Side-chain swaps in a minibinder against a Lysobacter DUF4288 protein

The surface covered by the binder is formed mainly by β-strands and the end of a neighbouring helix, and it mixes aromatic, aliphatic and charged side chains. It belongs to a DUF4288 domain-containing protein from an unclassified Lysobacter, and the binder is a helical protein of 69 residues. All structures and binding outcomes here come from prediction rather than measurement.

Target sequence: MNWYGASVFLESVHSNQERKEVDALWEEVIFLVRAHSEEDAAAIAREMAKEKEVAYKNAAGGMSEWRVSSVSRVVEIDGEDIGVGTEVFSRFLRRSEVESLRTSFED

Starting binder sequence: SDLEKRAARIARIIFLQNEAARDDDDDLSDEERLAIMVEQIKSAMPNFSPSLQSLAISIAAELLKLASQ

In silico complex, binder last:
């Protein structure tokens, strides 16, 4: 078994479609996973992410849901020990993707 | 605790979604916005204790206060 860093997306889905689907939020969660392969790590990460799903009644009388969407990337972590300085996840991004991340919804 | 982290996450999710859905022509006061979020938080946490629901509500109120600065 090896250590993996697995990235999972959750998307928000709004049943009433009042407007603002263009403003729907997503969440990326990176899990540390012990697994037999990348495929196994992805399945475990998806199951972990299901515990983060949320549903509530929205103001328009419908439901708003945060649902697991996809496992976007799994990276095998070198070595048996996790410690200070261990690289647990990485991905390459295009310039436009980096520029989009500089605009934070959480500020 | 794990349950407190879940309550905080629910509060943050609901706050962020309401902020993203804000209409420029919207004339809701902060008090009205909080009342909406309280109902949403309660519906998201039907199996949580009243104290955990109150924690989520207090976090959402603080986030709203910070956003209005």
């Amino acid at each position: 078994m090896n250590w993996y860093g697995a990235s999972v997306f959750l998307e928000s889905v709004h049943s009433n479609q009042e407007r603002k689907e263009v403003d729907a939020l997503w969440e990326e969660v990176i899990f540390l996973v012990r697994a037999h392969s990348e495929e196994d790590a992805a399945a475990i990460a998806r199951e972990m992410a299901k515990e983060k799903e949320v549903a509530y009644k929205n103001a328009a009388g419908g439901m708003s849901e945060w649902r697991v969407s996809s496992v976007s990337r799994v990276v095998e972590i070198d070595g048996e020990d996790i410690g200070v300085g261990t690289e647990v996840f990485s991905r390459f991004l295009r310039r436009s993707e980096v520029e989009s991340l500089r605009t934070s919804f959480e500020d | 605790s794990d349950l407190e982290k879940r309550a905080a996450r629910i509060a943050r999710i609901i706050f962020l979604q309401n902020e993203a859905a804000r209409d420029d022509d919207d004339d809701l006061s902060d008090e009205e916005r909080l009342a909406i979020m309280v109902e949403q938080i309660k519906s998201a946490m039907p199996n949580f204790s009243p104290s955990l629901q109150s924690l989520a509500i207090s976090i959402a109120a603080e986030l709203l206060k910070l956003a209005s600065q």

In the starting model, the binder's first helix runs past target residues E51, K52, E27, V54, W66, Y56, H14 and L25, while its second helix meets target Y56 and K57. Swaps are always in the binder. Each candidate is made from, and compared with, the best design so far, called the parent.

R9H with I10Y is a large predicted loss for binding. In the parent, R9 of the first helix forms a salt bridge with target E27 and lies against target K52, hydrogen bonding to its backbone despite their like charges. I10 rests on target V54. The candidate has no reliable pose. Histidine lacks arginine's reach and tyrosine is bulkier than isoleucine, so either could be responsible.

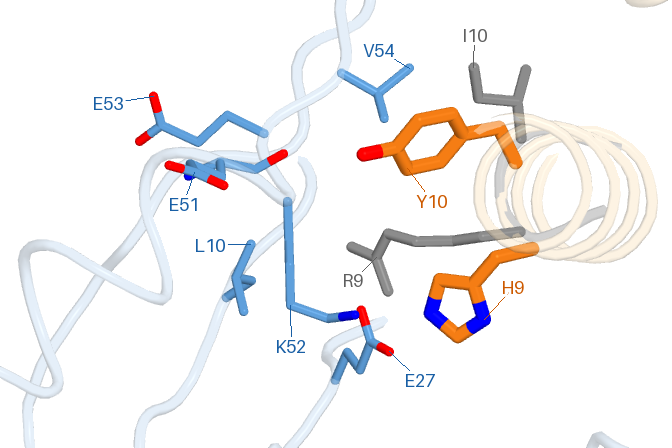
R9H and I10Y overlaid on the parent's pose near target E27, K52 and V54, with old side chains gray, new ones orange and target residues blue. In every panel, a dashed line is a polar contact in that particular model; the text counts only contacts that most of the models share.

The model output for R12D is impaired binding to the target. R12, in the first helix, only grazes target E27, yet with aspartate there the binder cannot be placed confidently. A negative charge beside that glutamate is plausibly repulsive.

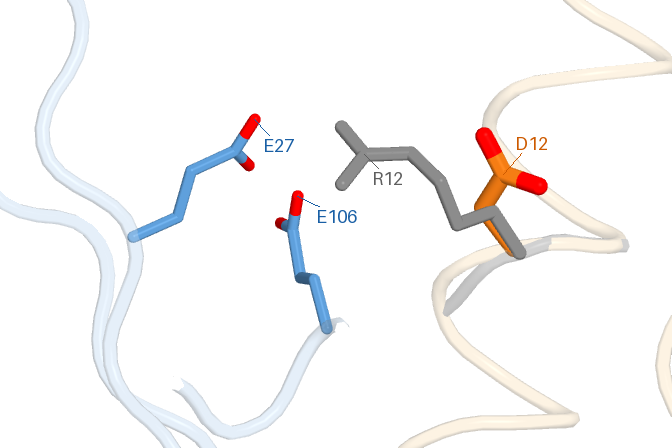
R12D overlaid on the parent's pose, with target E27 and E106.

For the L16F variant, the predicted strength of binding persists. L16, further along this helix, brushes target L25, F105 and E106, whereas phenylalanine settles against F105. The aromatic contact brings no evident benefit, and leucine stays.

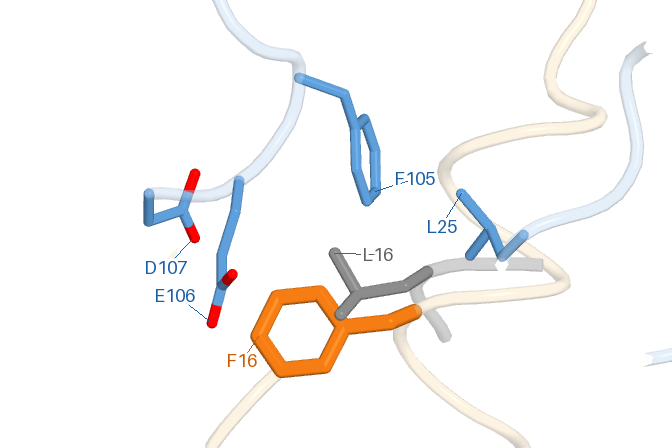
L16F with target L25, F105 and E106.

I14M is a predicted loss for binding. I14, in the first helix, leans on the ring of target Y56, and the methionine candidate finds no dependable pose. Both residues are hydrophobic, which suggests that isoleucine's compact, branched shape matters.

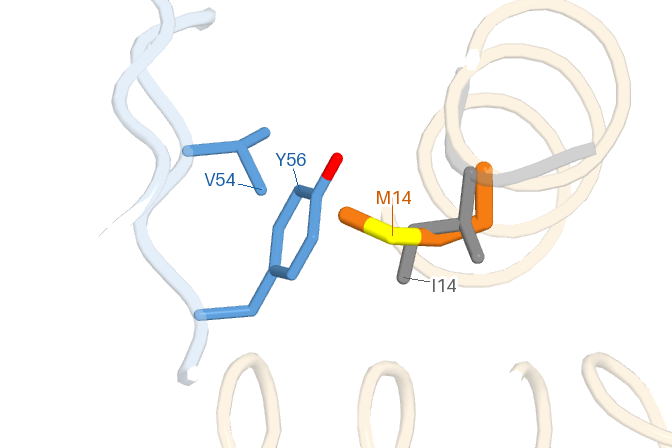
I14M overlaid on the parent's pose, with target V54 and Y56.

The model gives Q40Y severely impaired binding. Q40 lies against target Y56 from the second helix, and the replacement leaves no trustworthy complex. A rigid ring may not fit where the slender glutamine does.

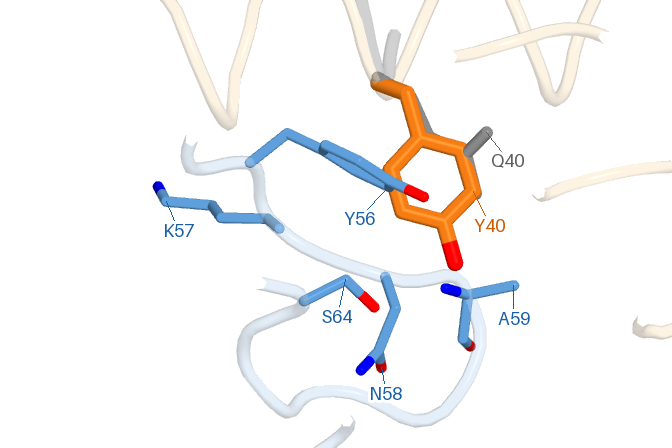
Q40Y overlaid on the parent's pose, with target Y56, K57 and N58.

For I14P, the computed strength of binding shrinks, and the pose is again uncertain. Proline probably cannot reproduce isoleucine's fit against target Y56, and it may also distort the helix because it has no backbone amide hydrogen.

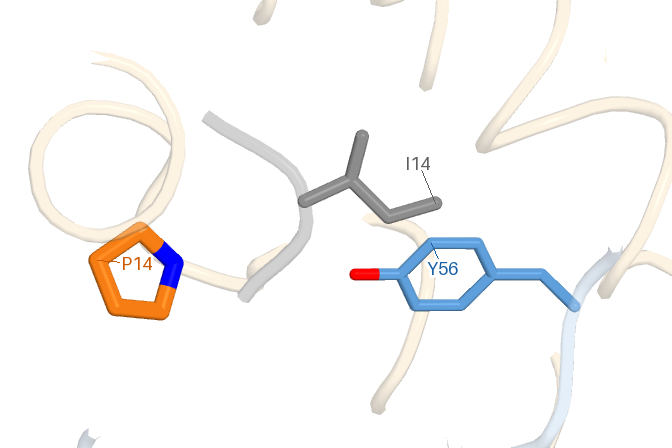
I14P overlaid on the parent's pose, with target Y56.

R6K with I36L is a predicted gain for binding, and this candidate becomes the parent. In the first helix, the salt bridge from R6 to target E51 gives way to a faint lysine contact. In the second, L36 just reaches target A59, where I36 has no persistent partner, and Q40 now meets target N58. A better-seated second helix could explain the gain, but neither swap is tested alone.

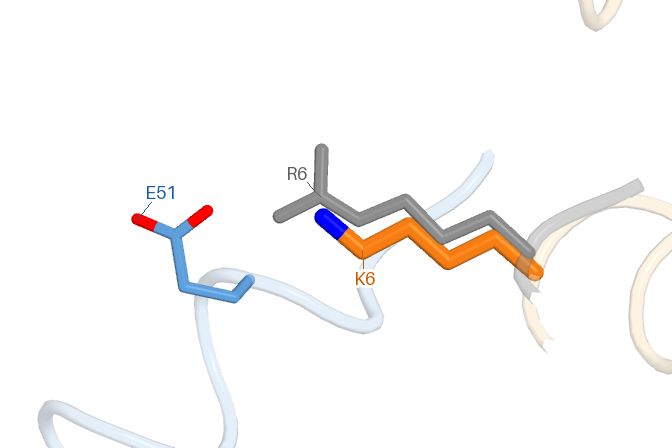
R6K with target E51.

The model output for Q17E is essentially unaltered binding. Q17, in the first helix, hydrogen bonds to target S12 and H14 and lies against H14 and L25. Glutamate keeps the H14 contacts but trades the others for packing on target W66, while Q40 leaves target N58. The changes appear to cancel, and the swap is not kept.

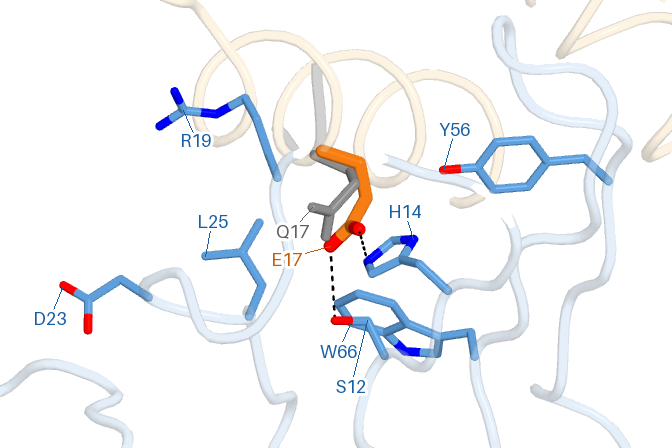
Q17E with target S12, H14, L25 and W66.

For R9L, the predicted strength of binding shrinks sharply, and no convincing pose remains. Leucine can supply neither the salt bridge to target E27 nor the side-chain hydrogen bond to the backbone of target K52. Those bonds apparently outweigh any repulsion between arginine and that lysine.

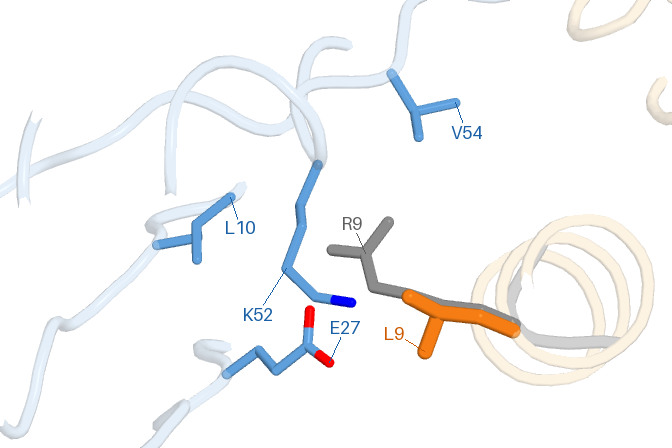
R9L overlaid on the parent's pose, with target E27 and K52.

R12L with I13L is a large predicted loss for binding. In this parent, R12 forms a salt bridge with target E106, and I13 sits against target V54 and W66. The candidate, whose placement is unreliable, removes a charge and reshapes a hydrophobic contact at once, so the two effects cannot be separated.

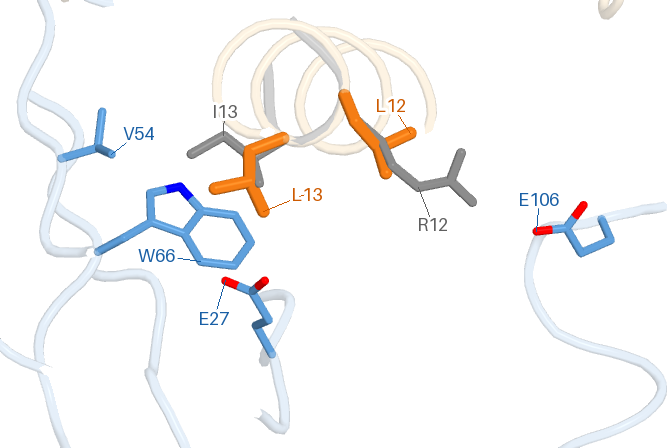
R12L and I13L overlaid on the parent's pose, with target E27, V54, W66 and E106.

The model output for A44G is improved binding, and the swap is carried forward. A44, in the loop after the second helix, presses on target Y56, while glycine only skims A55 and Y56. Binder M45 now packs against target A55 and forms a backbone-to-backbone hydrogen bond with it. R9 also gains packing on target E27, though I13 loses target V54. Removing the methyl group seems to let the loop approach the target strand.

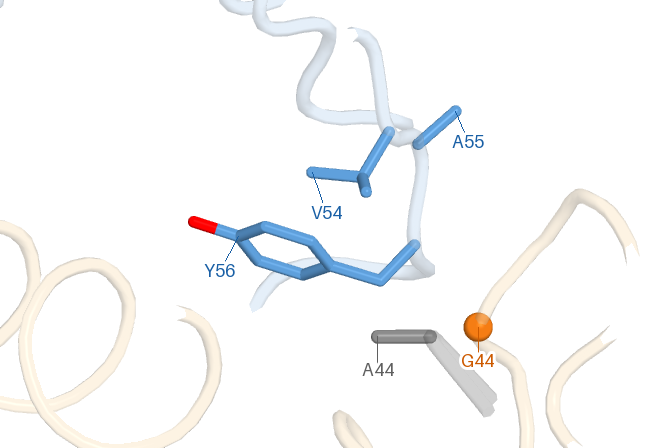
A44G with target V54, A55 and Y56.

For S43D, the modelled strength of binding falls steeply. S43, late in the second helix, lies against target K57 and hydrogen bonds to its backbone, and the aspartate candidate has no secure pose. The nearby lysine might seem to invite an acid, but aspartate is larger and cannot donate a hydrogen bond as the serine hydroxyl can.

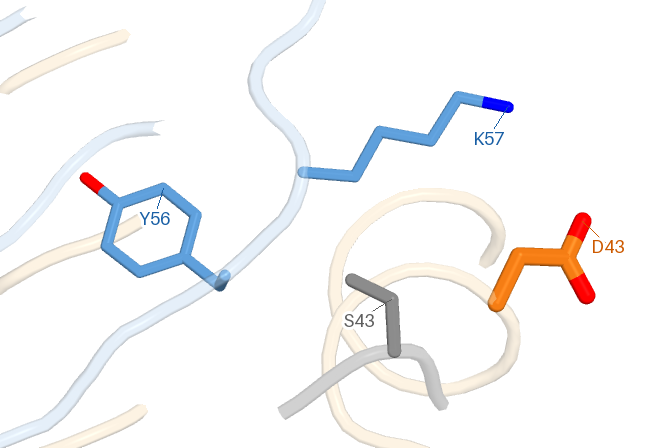
S43D with target Y56 and K57.

I14E is a large predicted loss for binding, with no credible pose. It puts a charge where isoleucine covers target Y56, probably adding a burial penalty to the poorer fit inferred for methionine and proline.

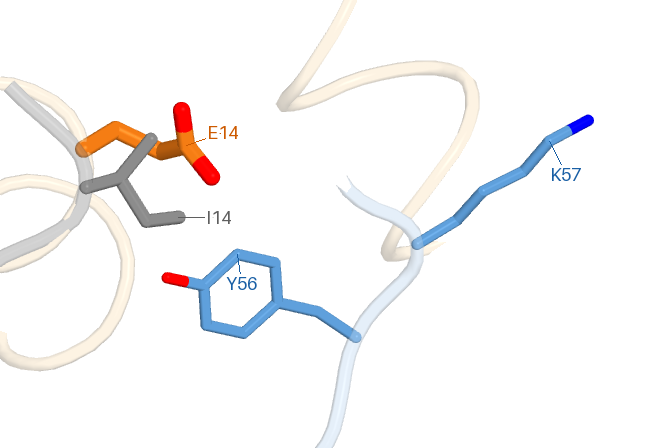
I14E with target Y56 and K57.

The model gives R9L with Q40R severely impaired binding and no settled pose. The pair replaces both the arginine that bonds to target E27 and K52 and the glutamine beside target Y56. R9L alone is already very damaging in an earlier parent, so this candidate says little about Q40R.

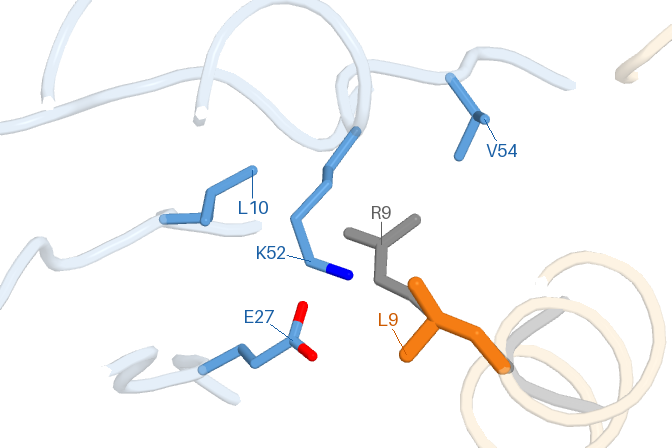
R9L overlaid on the parent's pose, with target L10, E27, K52 and V54.

For A20E, the predicted strength of binding holds steady. A20, late in the first helix, lightly touches target V22 and D23, whereas glutamate reaches target L25. Binder Q17 shifts from L25 toward target Y56 and S64, and Q40 loses its packing on Y56. Contacts seem merely to be exchanged, and alanine is retained.

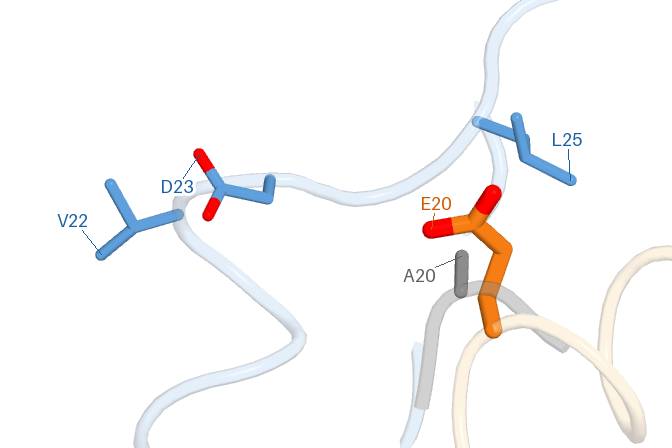
A20E with target V22, D23 and L25.

A21R is a large predicted loss for binding. A21, also in the first helix, makes only a glancing contact with target V22, yet arginine leaves the binder without a reliable placement. Crowding is possible, but the contacts do not explain so large an effect.

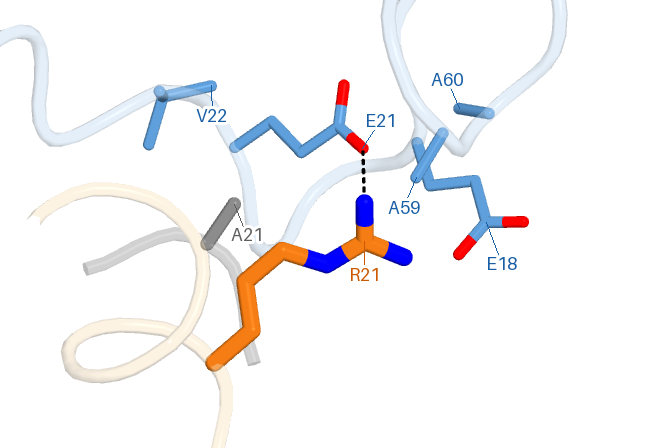
A21R with target E18, E21 and V22.

The model output for Q17D is improved binding, giving a new parent. Glutamine contacts target S12, H14 and L25. Aspartate keeps a hydrogen bond to H14, adds one to target Y56 and forms a salt bridge with target R19. In the second helix, L36 closes on target A59 and Q40 bonds to the backbone of target K57. Since glutamate gives no gain in an earlier parent, the shorter reach probably matters along with the charge.

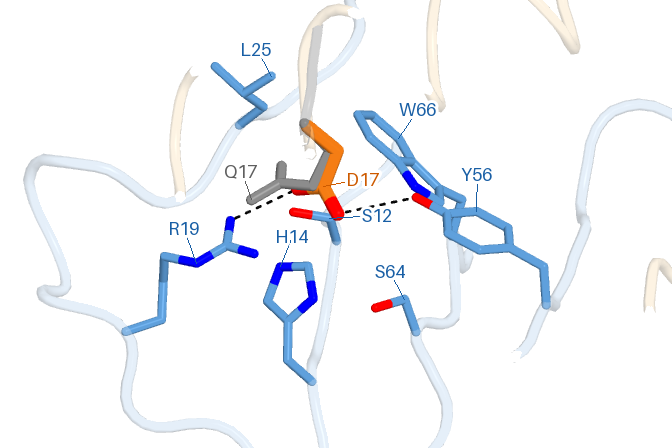
Q17D with target H14, R19, L25 and Y56.

For G44A, the computed strength of binding shrinks, so glycine stays. The restored alanine, like glycine, touches target A55 and Y56 only lightly, and it also brushes target V54. I10 and I13 gain packing on V54, but the backbone bond between M45 and target A55 disappears, as do the new L36 and Q40 contacts. The reversal supports the idea that this loop needs glycine to pair with the strand.

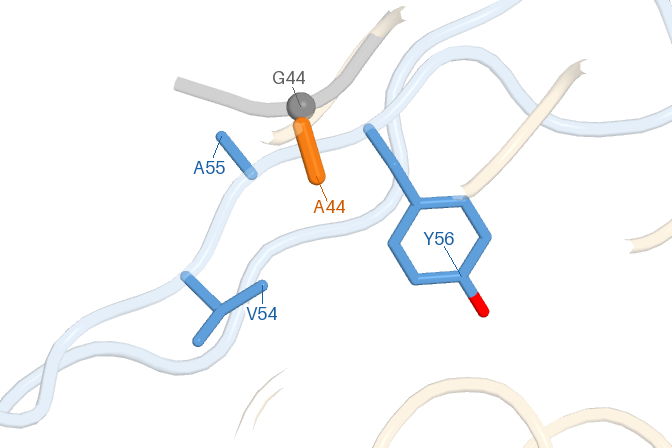
G44A with target V54, A55 and Y56.

K65R is a predicted gain for binding and is kept. Neither residue at this third-helix position makes lasting contact with the target. Elsewhere, D17 gains packing on target H14 and Y56 and exchanges its salt bridge with target R19 for a backbone hydrogen bond, while Q40 loses its bond to target K57. Any effect is indirect, and the contacts do not reveal its cause.

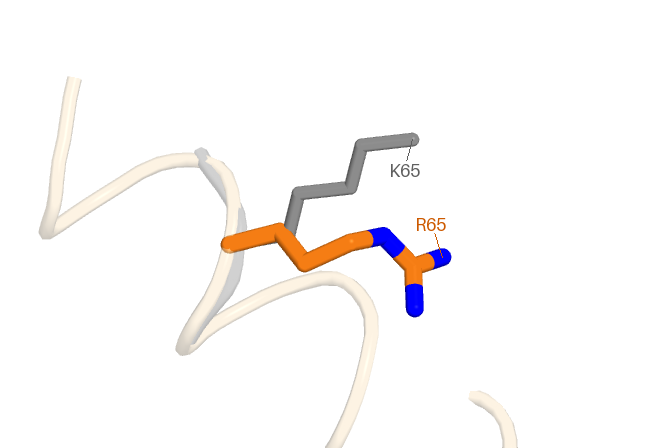
K65R, with no target residue close enough to be drawn.

The best design overall carries R6K, Q17D, I36L, A44G and K65R. It is predicted to bind far better than the starting design, and its interface is modelled with confidence.

Final binder sequence: SDLEKKAARIARIIFLDNEAARDDDDDLSDEERLALMVEQIKSGMPNFSPSLQSLAISIAAELLRLASQ

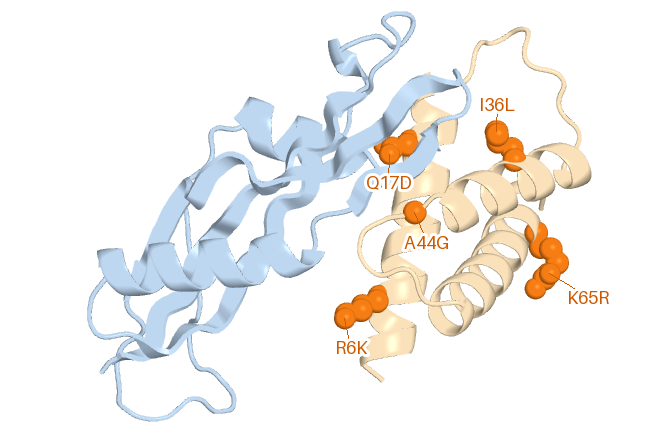
The whole final complex, with the target pale blue, the binder pale orange and side chains that differ from the start as orange spheres.

On the binder's first helix, the predictions favor arginine at position 9 to bond with target E27 and the K52 backbone, and isoleucine at 14 against target Y56. Aspartate is preferred at 17, where it finally hydrogen bonds to target Y56 and W66 and packs on H14. I13 on target W66 and R12 near the target's acidic residues are worth keeping, although I13 is never changed alone. Positions 16 and 20 accept the larger residues tried without benefit.

On the second helix and its loop, the predictions favor glutamine at 40 beside target Y56, serine at 43 for the target K57 backbone, and glycine at 44, which appears to let M45 pair with target A55. L36 on target A59 and F48 on target V54 add hydrophobic contact, though their individual contributions are untested. The models argue against leucine at 9, acids at 12, 14 or 43, methionine or proline at 14, arginine at 21, tyrosine at 40, and even alanine's methyl group at 44.